Researcher: A tryptophan sits on one strand of the target, a DUF6711 family protein from Lactococcus lactis subsp. cremoris, and a 94-residue minibinder lies against it.

The target sequence is MCVYFYSIAPVIAQKTKLDIKWGPLSDSEVADILQRINQPFFVVIYPDPQIGRQRSKTFYAGDSTMPSYSWNDKFKAMKWENLSVNLIEK

The starting binder is NSKNELVNVILILLLGGRTAVKTVQLTKSEAEELIRIAEEAGPEKASIKSLRRMAPILARKGKKLKVEATDEDGETATFTDTKTAEVTVTTEAQ

The predicted pose of the binder on its target:
Amino acid sequence: MCVYFYSIAPVIAQKTKLDIKWGPLSDSEVADILQRINQPFFVVIYPDPQIGRQRSKTFYAGDSTMPSYSWNDKFKAMKWENLSVNLIEK
Amino acid sequence: NSKNELVNVILILLLGGRTAVKTVQLTKSEAEELIRIAEEAGPEKASIKSLRRMAPILARKGKKLKVEATDEDGETATFTDTKTAEVTVTTEAQ
């Protein structure tokens, strides 16, 4: 009677955490990303592998790295590198 | 007016083993529509049909979403202007 166990076990809040690491970015791409995540809260639509489909939740930005501006051999151009952000479910 | 409130949205798509991330600011009603379309997309990968429905919403904000893939009906979409990212999804008990 697996259904009955839902009524016995208390629901523990499940919080989703997203870690995003971008590849090399242009100036405008970095600015756009930072402008959005520097807001208090934002909606993220993401593929959830546990349910096998897209879902959405409200997140806030936790830890982030400062991107560095450096020469990139692949693009033969200066790019912003290593932008990384933790997004935490509100 | 909560429907005219601007909402920052991050759209993360996984198609063919690639991860694309789009950031956009939408009205609340636009964001709700985008969410509805995305959640209807079904399992494992973005549906070409759902991506084509999302494209006009994003285009009104100057964001392009094209996916290059061919479905069983021979329809194609081009996935351009999307930067690759690594995304890790973790669910933790709190």
């Amino acid at each position: 009677m697996c259904v009955y166990f839902y009524s016995i076990a208390p629901v523990i809040a499940q919080k989703t955490k997203l870690d995003i690491k971008w590849g090399p970015l242009s100036d405008s791409e970095v600015a756009d990303i930072l402008q959005r995540i520097n807001q208090p809260f934002f909606v993220v639509i993401y593929p959830d592998p546990q349910i096998g489909r897209q879902r959405s939740k409200t997140f806030y930005a936790g830890d982030s790295t400062m991107p560095s501006y450096s020469w990139n051999d692949k693009f033969k151009a200066m790019k912003w590198e290593n932008l990384s952000v933790n997004l935490i479910e509100k | 007016n909560s429907k005219n409130e601007l909402v920052n949205v991050i759209l993360i798509l996984l198609l063919g083993g690639r991860t694309a991330v789009k950031t956009v600011q939408l009205t609340k009603s636009e964001a709700e529509e985008l969410i509805r379309i995305a959640e209807e997309a079904g399992p494992e990968k973005a549906s070409i049909k759902s991506l084509r429905r999302m494209a006009p919403i994003l285009a009104r904000k100057g964001k392009k979403l094209k996916v290059e893939a061919t479905d069983e009906d021979g329809e194609t979409a081009t996935f351009t202007d999307t930067k690759t990212a690594e995304v890790t999804v973790t669910t933790e008990a709190q």

How do they meet?

Modeller: That tryptophan is target W22. Binder strand 5 pairs with the target backbone leading up to it, while binder strand 1 pairs with target V43 and I45. All structures and binding changes here are computed, and no measurement confirms them. Each mutant is compared with the reference, the best design so far.

Researcher: Binder A85, on strand 5, rests against target W22. Would A85L be a step backward?

Modeller: Yes, predicted binding worsens greatly, and no reliable bound arrangement emerges. The space beside the tryptophan probably fits a methyl group but not leucine.

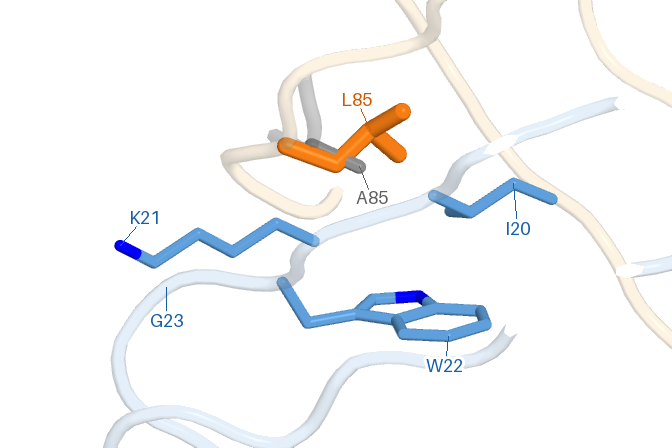
A85L is shown near target I20, K21, W22 and G23, with the old side chain gray, the new one orange and target residues blue. These views use one predicted model apiece and draw its polar contacts as dashes; the text counts only contacts that most of the models share.

Researcher: Binder I10, on strand 1, touches target F42 and V44 and makes backbone hydrogen bonds to V43 and I45. Does I10N bind less or more avidly?

Modeller: Far less avidly in the prediction, with no dependable placement on the target. A polar amide likely sheds its water here without finding replacement partners.

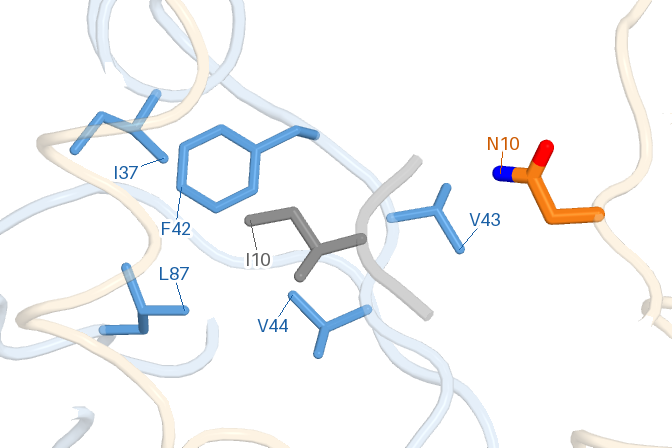
I10N is laid onto the earlier design's pose, near target I37, F42, V43, V44 and L87.

Researcher: On binder strand 5, E86 and E92 pair through their backbones with target K21 and K15. Do E86L and E92R together make a weaker binder?

Modeller: Yes, a much weaker one is predicted. Both backbone pairings survive, but R92 brings positive charge near target K17. Repulsion is plausible, as is the cost of removing two acids beside a lysine-rich strand, though neither mutation is isolated.

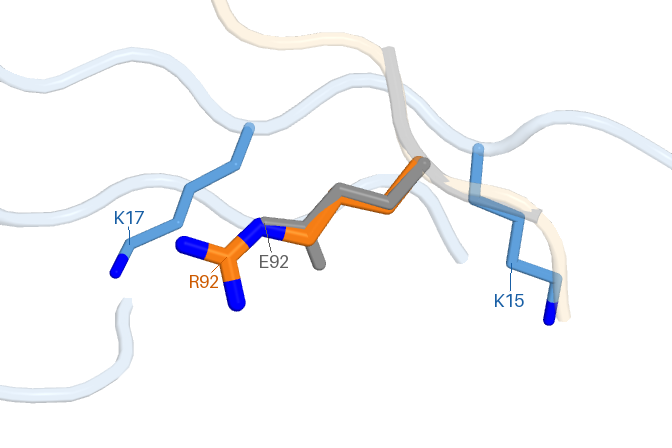
E92R is shown with target K15 and K17.

Researcher: Binder V24, on strand 2, only grazes target R36. Does V24A reduce binding?

Modeller: Yes, it reduces modelled binding. Alanine still grazes R36, but neighbouring binder T23 loses its hydrogen bond to target D32 and its contact with I33. Valine favors strands more than alanine does, so it may steady this segment.

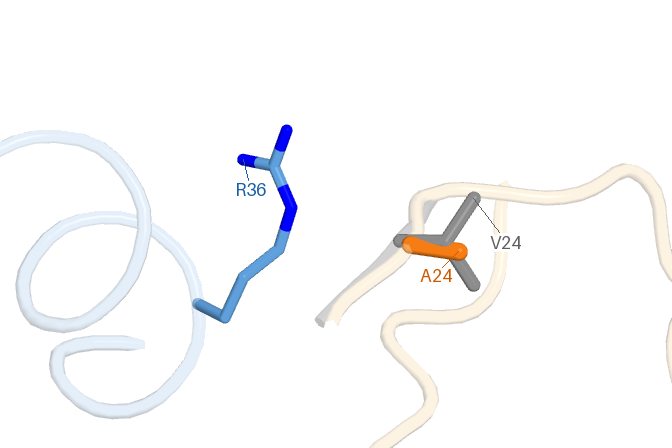
V24A is shown with target R36.

Researcher: Binder E44, in a loop, makes a backbone hydrogen bond to target G52, and E92 makes one to K15. Is E44F with E92D a help, a hindrance or neither?

Modeller: Neither, by the prediction, so the reference stays. Both bonds remain, and F44 adds packing on target P47, D48, P49 and G52. D92 keeps the negative charge. The extra contact may be worth little, or the shorter acid may offset it.

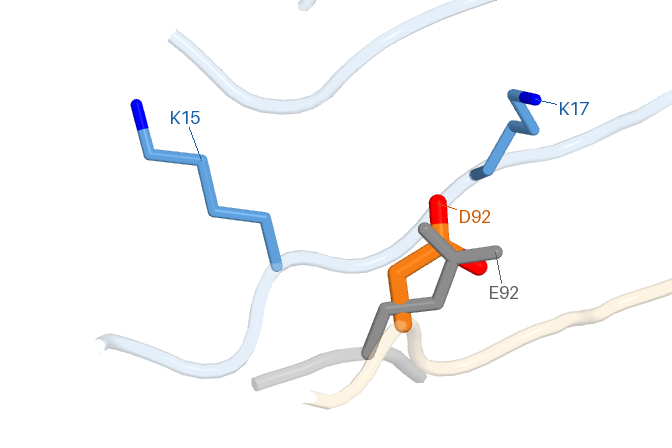
E92D is shown with target K15 and K17.

Researcher: Binder L34, in helix 1, leans on target I45. How would L34F change the interaction?

Modeller: It is expected to weaken it severely. F34 touches I45 and Q54, binder A38 reaches Q54, and binder N8 gains a hydrogen bond to target R36. However, binder E39 loses its hold on target R55 and S56. The bulky ring may displace the helix.

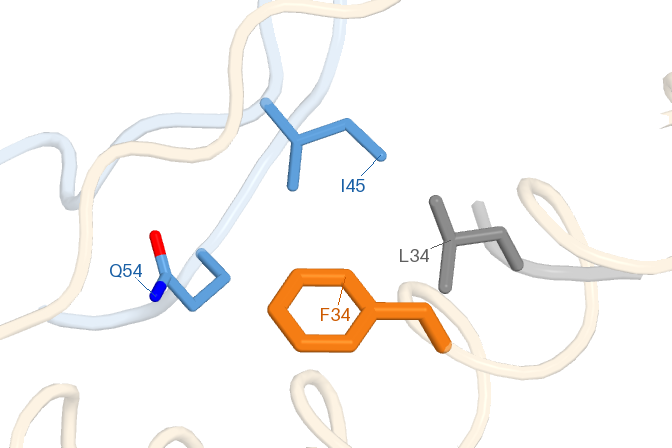
L34F is shown with target I45 and Q54.

Researcher: Binder K83, on strand 5, lies against target L25 and E29, forming a salt bridge with the latter. Would K83M be a step backward?

Modeller: No, it is a predicted step forward and becomes the reference. Methionine gives up the salt bridge, keeps both packing contacts and adds target I33, while binder Q94 gains packing on target A13. A nonpolar chain probably serves L25 and I33 better than a charged tip does.

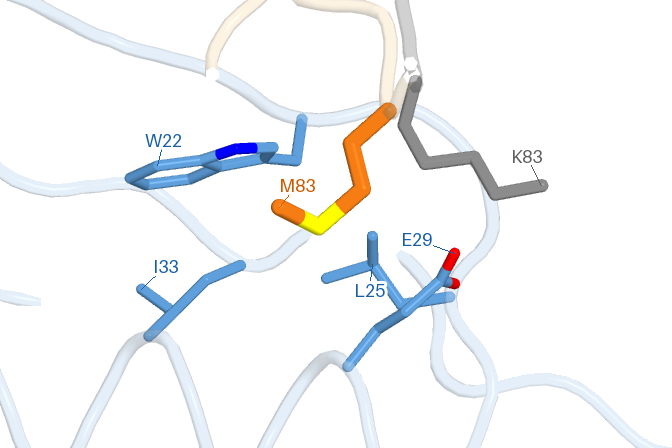
K83M is shown with target W22, L25, E29 and I33.

Researcher: In this reference, binder E44 just brushes target G52. Does E44L bind less or more avidly?

Modeller: More avidly, as computed, so it joins K83M in the reference. Leucine meets target P47, D48, G52 and R53. Binder M83 also reaches W22, although binder T23 leaves I33 and binder K63 loses its salt bridge to target D32. Covering the loop and removing an acid near D48 may both help. Phenylalanine offered those too, without a gain, so either shape matters or the accompanying E92D masked a benefit.

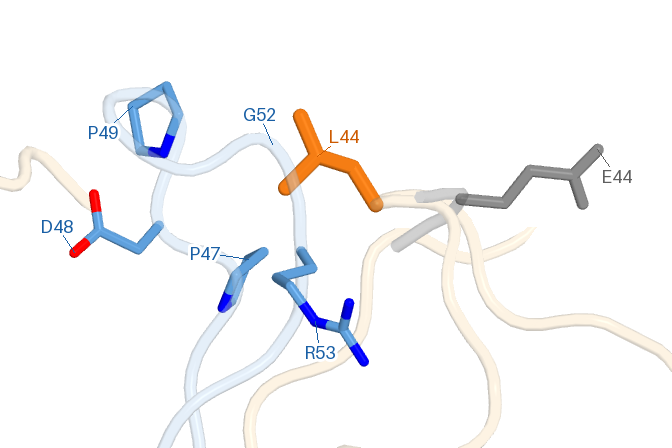
E44L is shown with target P47, D48, P49, G52 and R53.

Researcher: Binder T23 hydrogen-bonds to target D32 and touches R36, while binder T88 pairs with the backbone of target D19. Does T23S with T88I make a weaker binder?

Modeller: Yes, weaker in the model. Both positions keep their contacts, K63 regains its salt bridge, and binder T82 bonds to target E29, but M83 slips off W22. That lost packing may matter, though the contacts don't reveal which mutation is responsible.

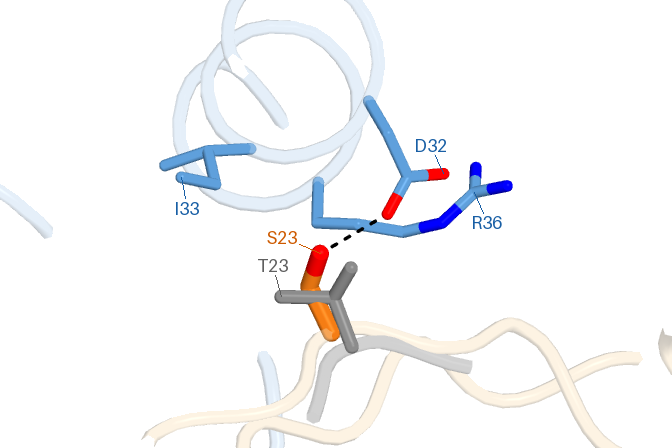
T23S is shown with target D32, I33 and R36.

Researcher: Binder T23 again starts against target D32 and R36, and binder Q25 only skims R36. Does T23H with Q25E reduce binding?

Modeller: Yes, the predicted drop is large. H23 keeps both contacts and adds I33, while E25 still only skims R36. Binder N8 gains contacts with target R36 and F42, but binder V21 leaves W22. Strand 2 may shift away from the tryptophan, and either mutation could be the cause.

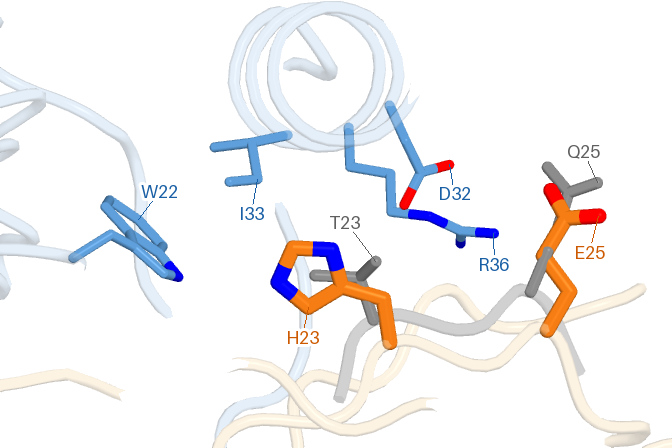
T23H and Q25E are shown with target W22, D32, I33 and R36.

Researcher: Binder E86 pairs with the backbone of target K21, and binder V89 nestles against target L18, Y46 and P49. What is the verdict on E86Q with V89Y: help, hindrance or neither?

Modeller: Neither, really: computed binding is about level, and the reference stands. Q86 keeps its pairing. Y89 retains valine's contacts, adds target T16 and D48, and hydrogen-bonds to D48 and Q50. There seems to be room for a ring, but its new bonds may merely replace bonds to water, or E86Q may cancel a gain.

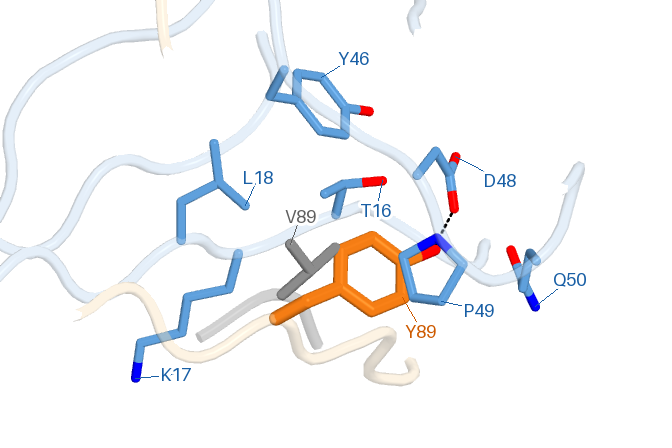
V89Y is shown with target T16, K17, L18, Y46, D48, P49 and Q50.

Researcher: Binder K22, on strand 2, has no lasting target contact, and binder A38, in helix 1, scarcely reaches target I45 and Q54. How would K22L with A38I change the interaction?

Modeller: It is predicted to strengthen it, and both mutations enter the reference. I38 settles against I45 and Q54, L22 still makes no steady contact, and binder N8 bonds to the backbone of target R36. Filling the gap over I45 is a likely reason, though K22L could contribute indirectly. Binder E39 lets go of target R55 and S56, so that loss alone probably doesn't explain L34F.

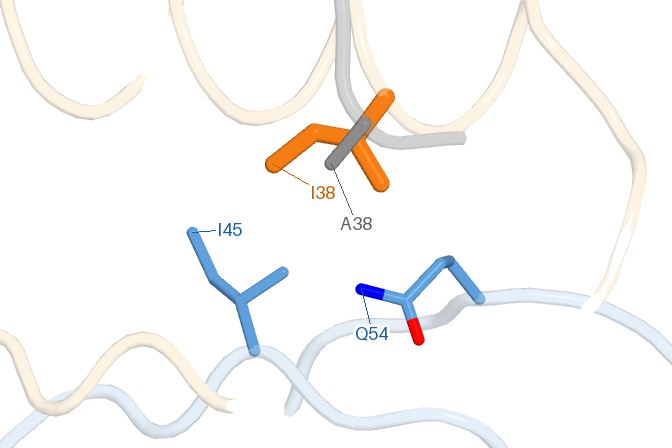
A38I is shown with target I45 and Q54.

Researcher: Binder I10 sits on target F42 and V44, and binder I12 on V44, Y46 and P47. Their backbones bond to V43 and I45, and to I45 and Q54, respectively. Would I10T with I12L be a step backward?

Modeller: Yes, predicted binding falls sharply, and the model finds no convincing complex. Threonine is smaller and more polar, while leucine moves the side-chain branch outward. Either could spoil the fit along this strand.

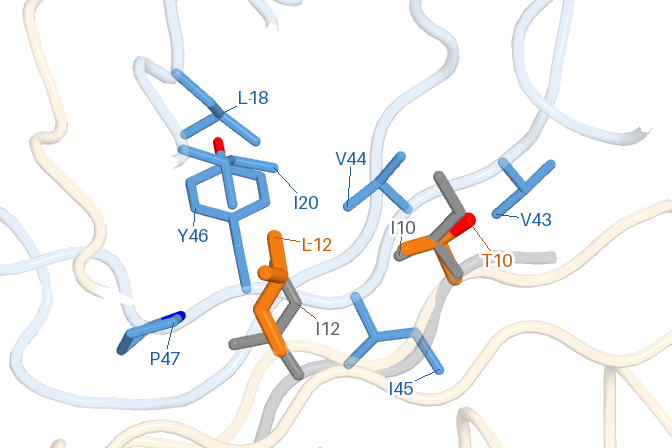
I12L and I10T are shown with target L18, I20, V43, V44, I45, Y46 and P47.

Researcher: With binder I10 still on target F42 and V44, does I10R alone bind less or more avidly?

Modeller: Far less avidly, the prediction says, and it yields no trustworthy pose. A long charged chain probably cannot be accommodated among these nonpolar residues, which fits the asparagine and threonine mutants as well.

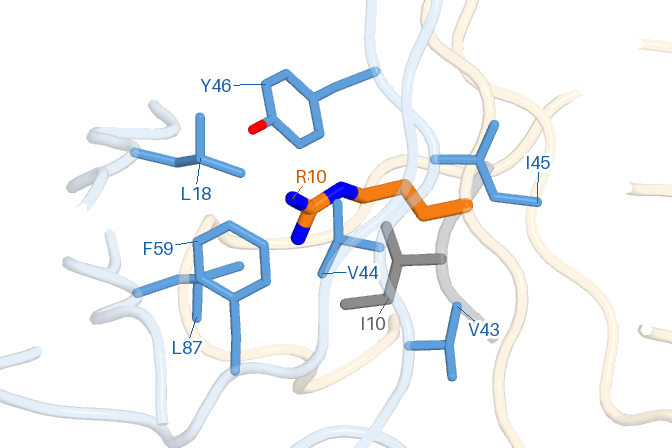
I10R is laid onto the earlier design's pose, near target L18, V43, V44, I45, Y46, F59 and L87.

Researcher: Binder L14, on strand 1, covers target P47. Does L14Y make a weaker binder?

Modeller: Yes, it is predicted to be weaker. Tyrosine still covers P47 and finds no new partner. Elsewhere, binder K63 regains target D32, and binder N8 loses its bond to the R36 backbone. These changes offer no clear explanation.

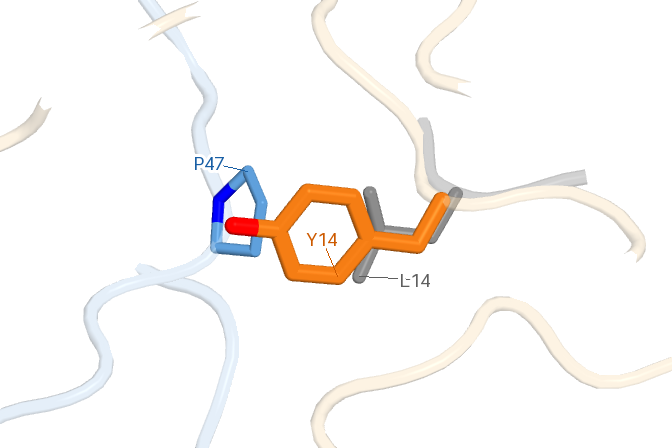
L14Y is shown with target P47.

Researcher: Binder V9 touches target I45, and binder A85 touches W22. Does V9E with A85Q reduce binding?

Modeller: Yes, expected binding falls steeply, and no credible docked structure appears. Glutamate puts charge against a nonpolar residue, and glutamine, like leucine, may be too large beside W22. Either might suffice.

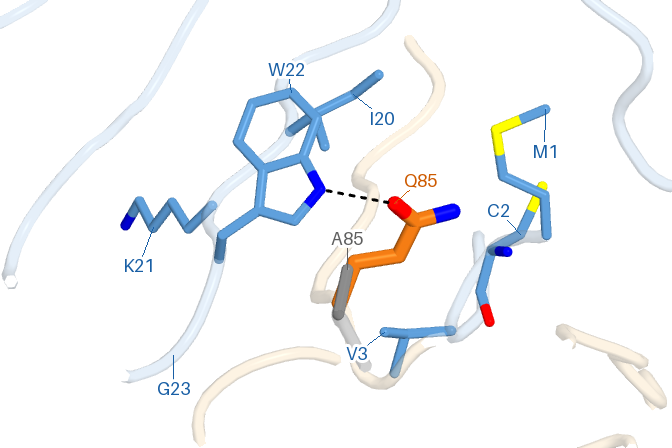
A85Q is shown with target M1, C2, V3, I20, K21, W22 and G23.

Researcher: Which design comes out best overall?

Modeller: The one carrying K22L, A38I, E44L and K83M. It is predicted to bind far better than the start, with a confidently modelled interface.

Its sequence is NSKNELVNVILILLLGGRTAVLTVQLTKSEAEELIRIIEEAGPLKASIKSLRRMAPILARKGKKLKVEATDEDGETATFTDTMTAEVTVTTEAQ

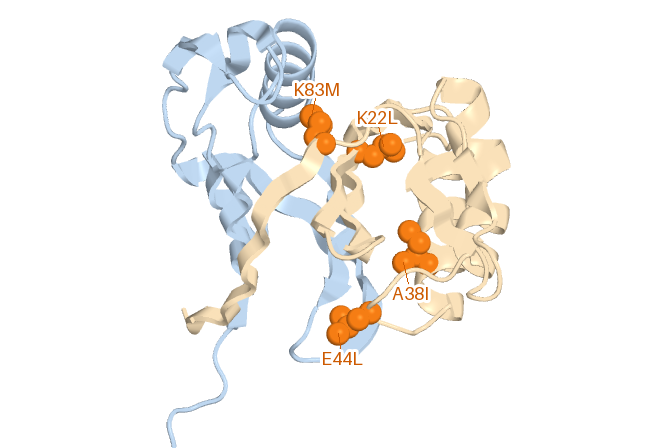
The final complex shows the target in pale blue, the binder in pale orange and the side chains that differ from the start as orange spheres.

Researcher: What does this target want from a binder?

Modeller: The predictions favor two paired strands supported by well-fitted nonpolar side chains. Binder strand 1 runs along target V43 to I45, with isoleucine at 10 and, less certainly, valine at 9 and isoleucine at 12. Strand 5 follows target A13 to G23, with a small alanine at 85 against W22 and methionine at 83 reaching W22, L25 and I33. Leucine suits binder 44 over the target's P47 loop, and leucine at 34 and probably isoleucine at 38 suit target I45. Binder V24 is worth keeping, probably for strand support.

The predictions argue against polar or charged residues at binder 10, bulk at 85, aromatic rings at 14 and 34, and possibly positive charge at 92 near target K17. Extra contacts alone do not ensure a predicted gain, and a salt bridge can be worth trading for better packing.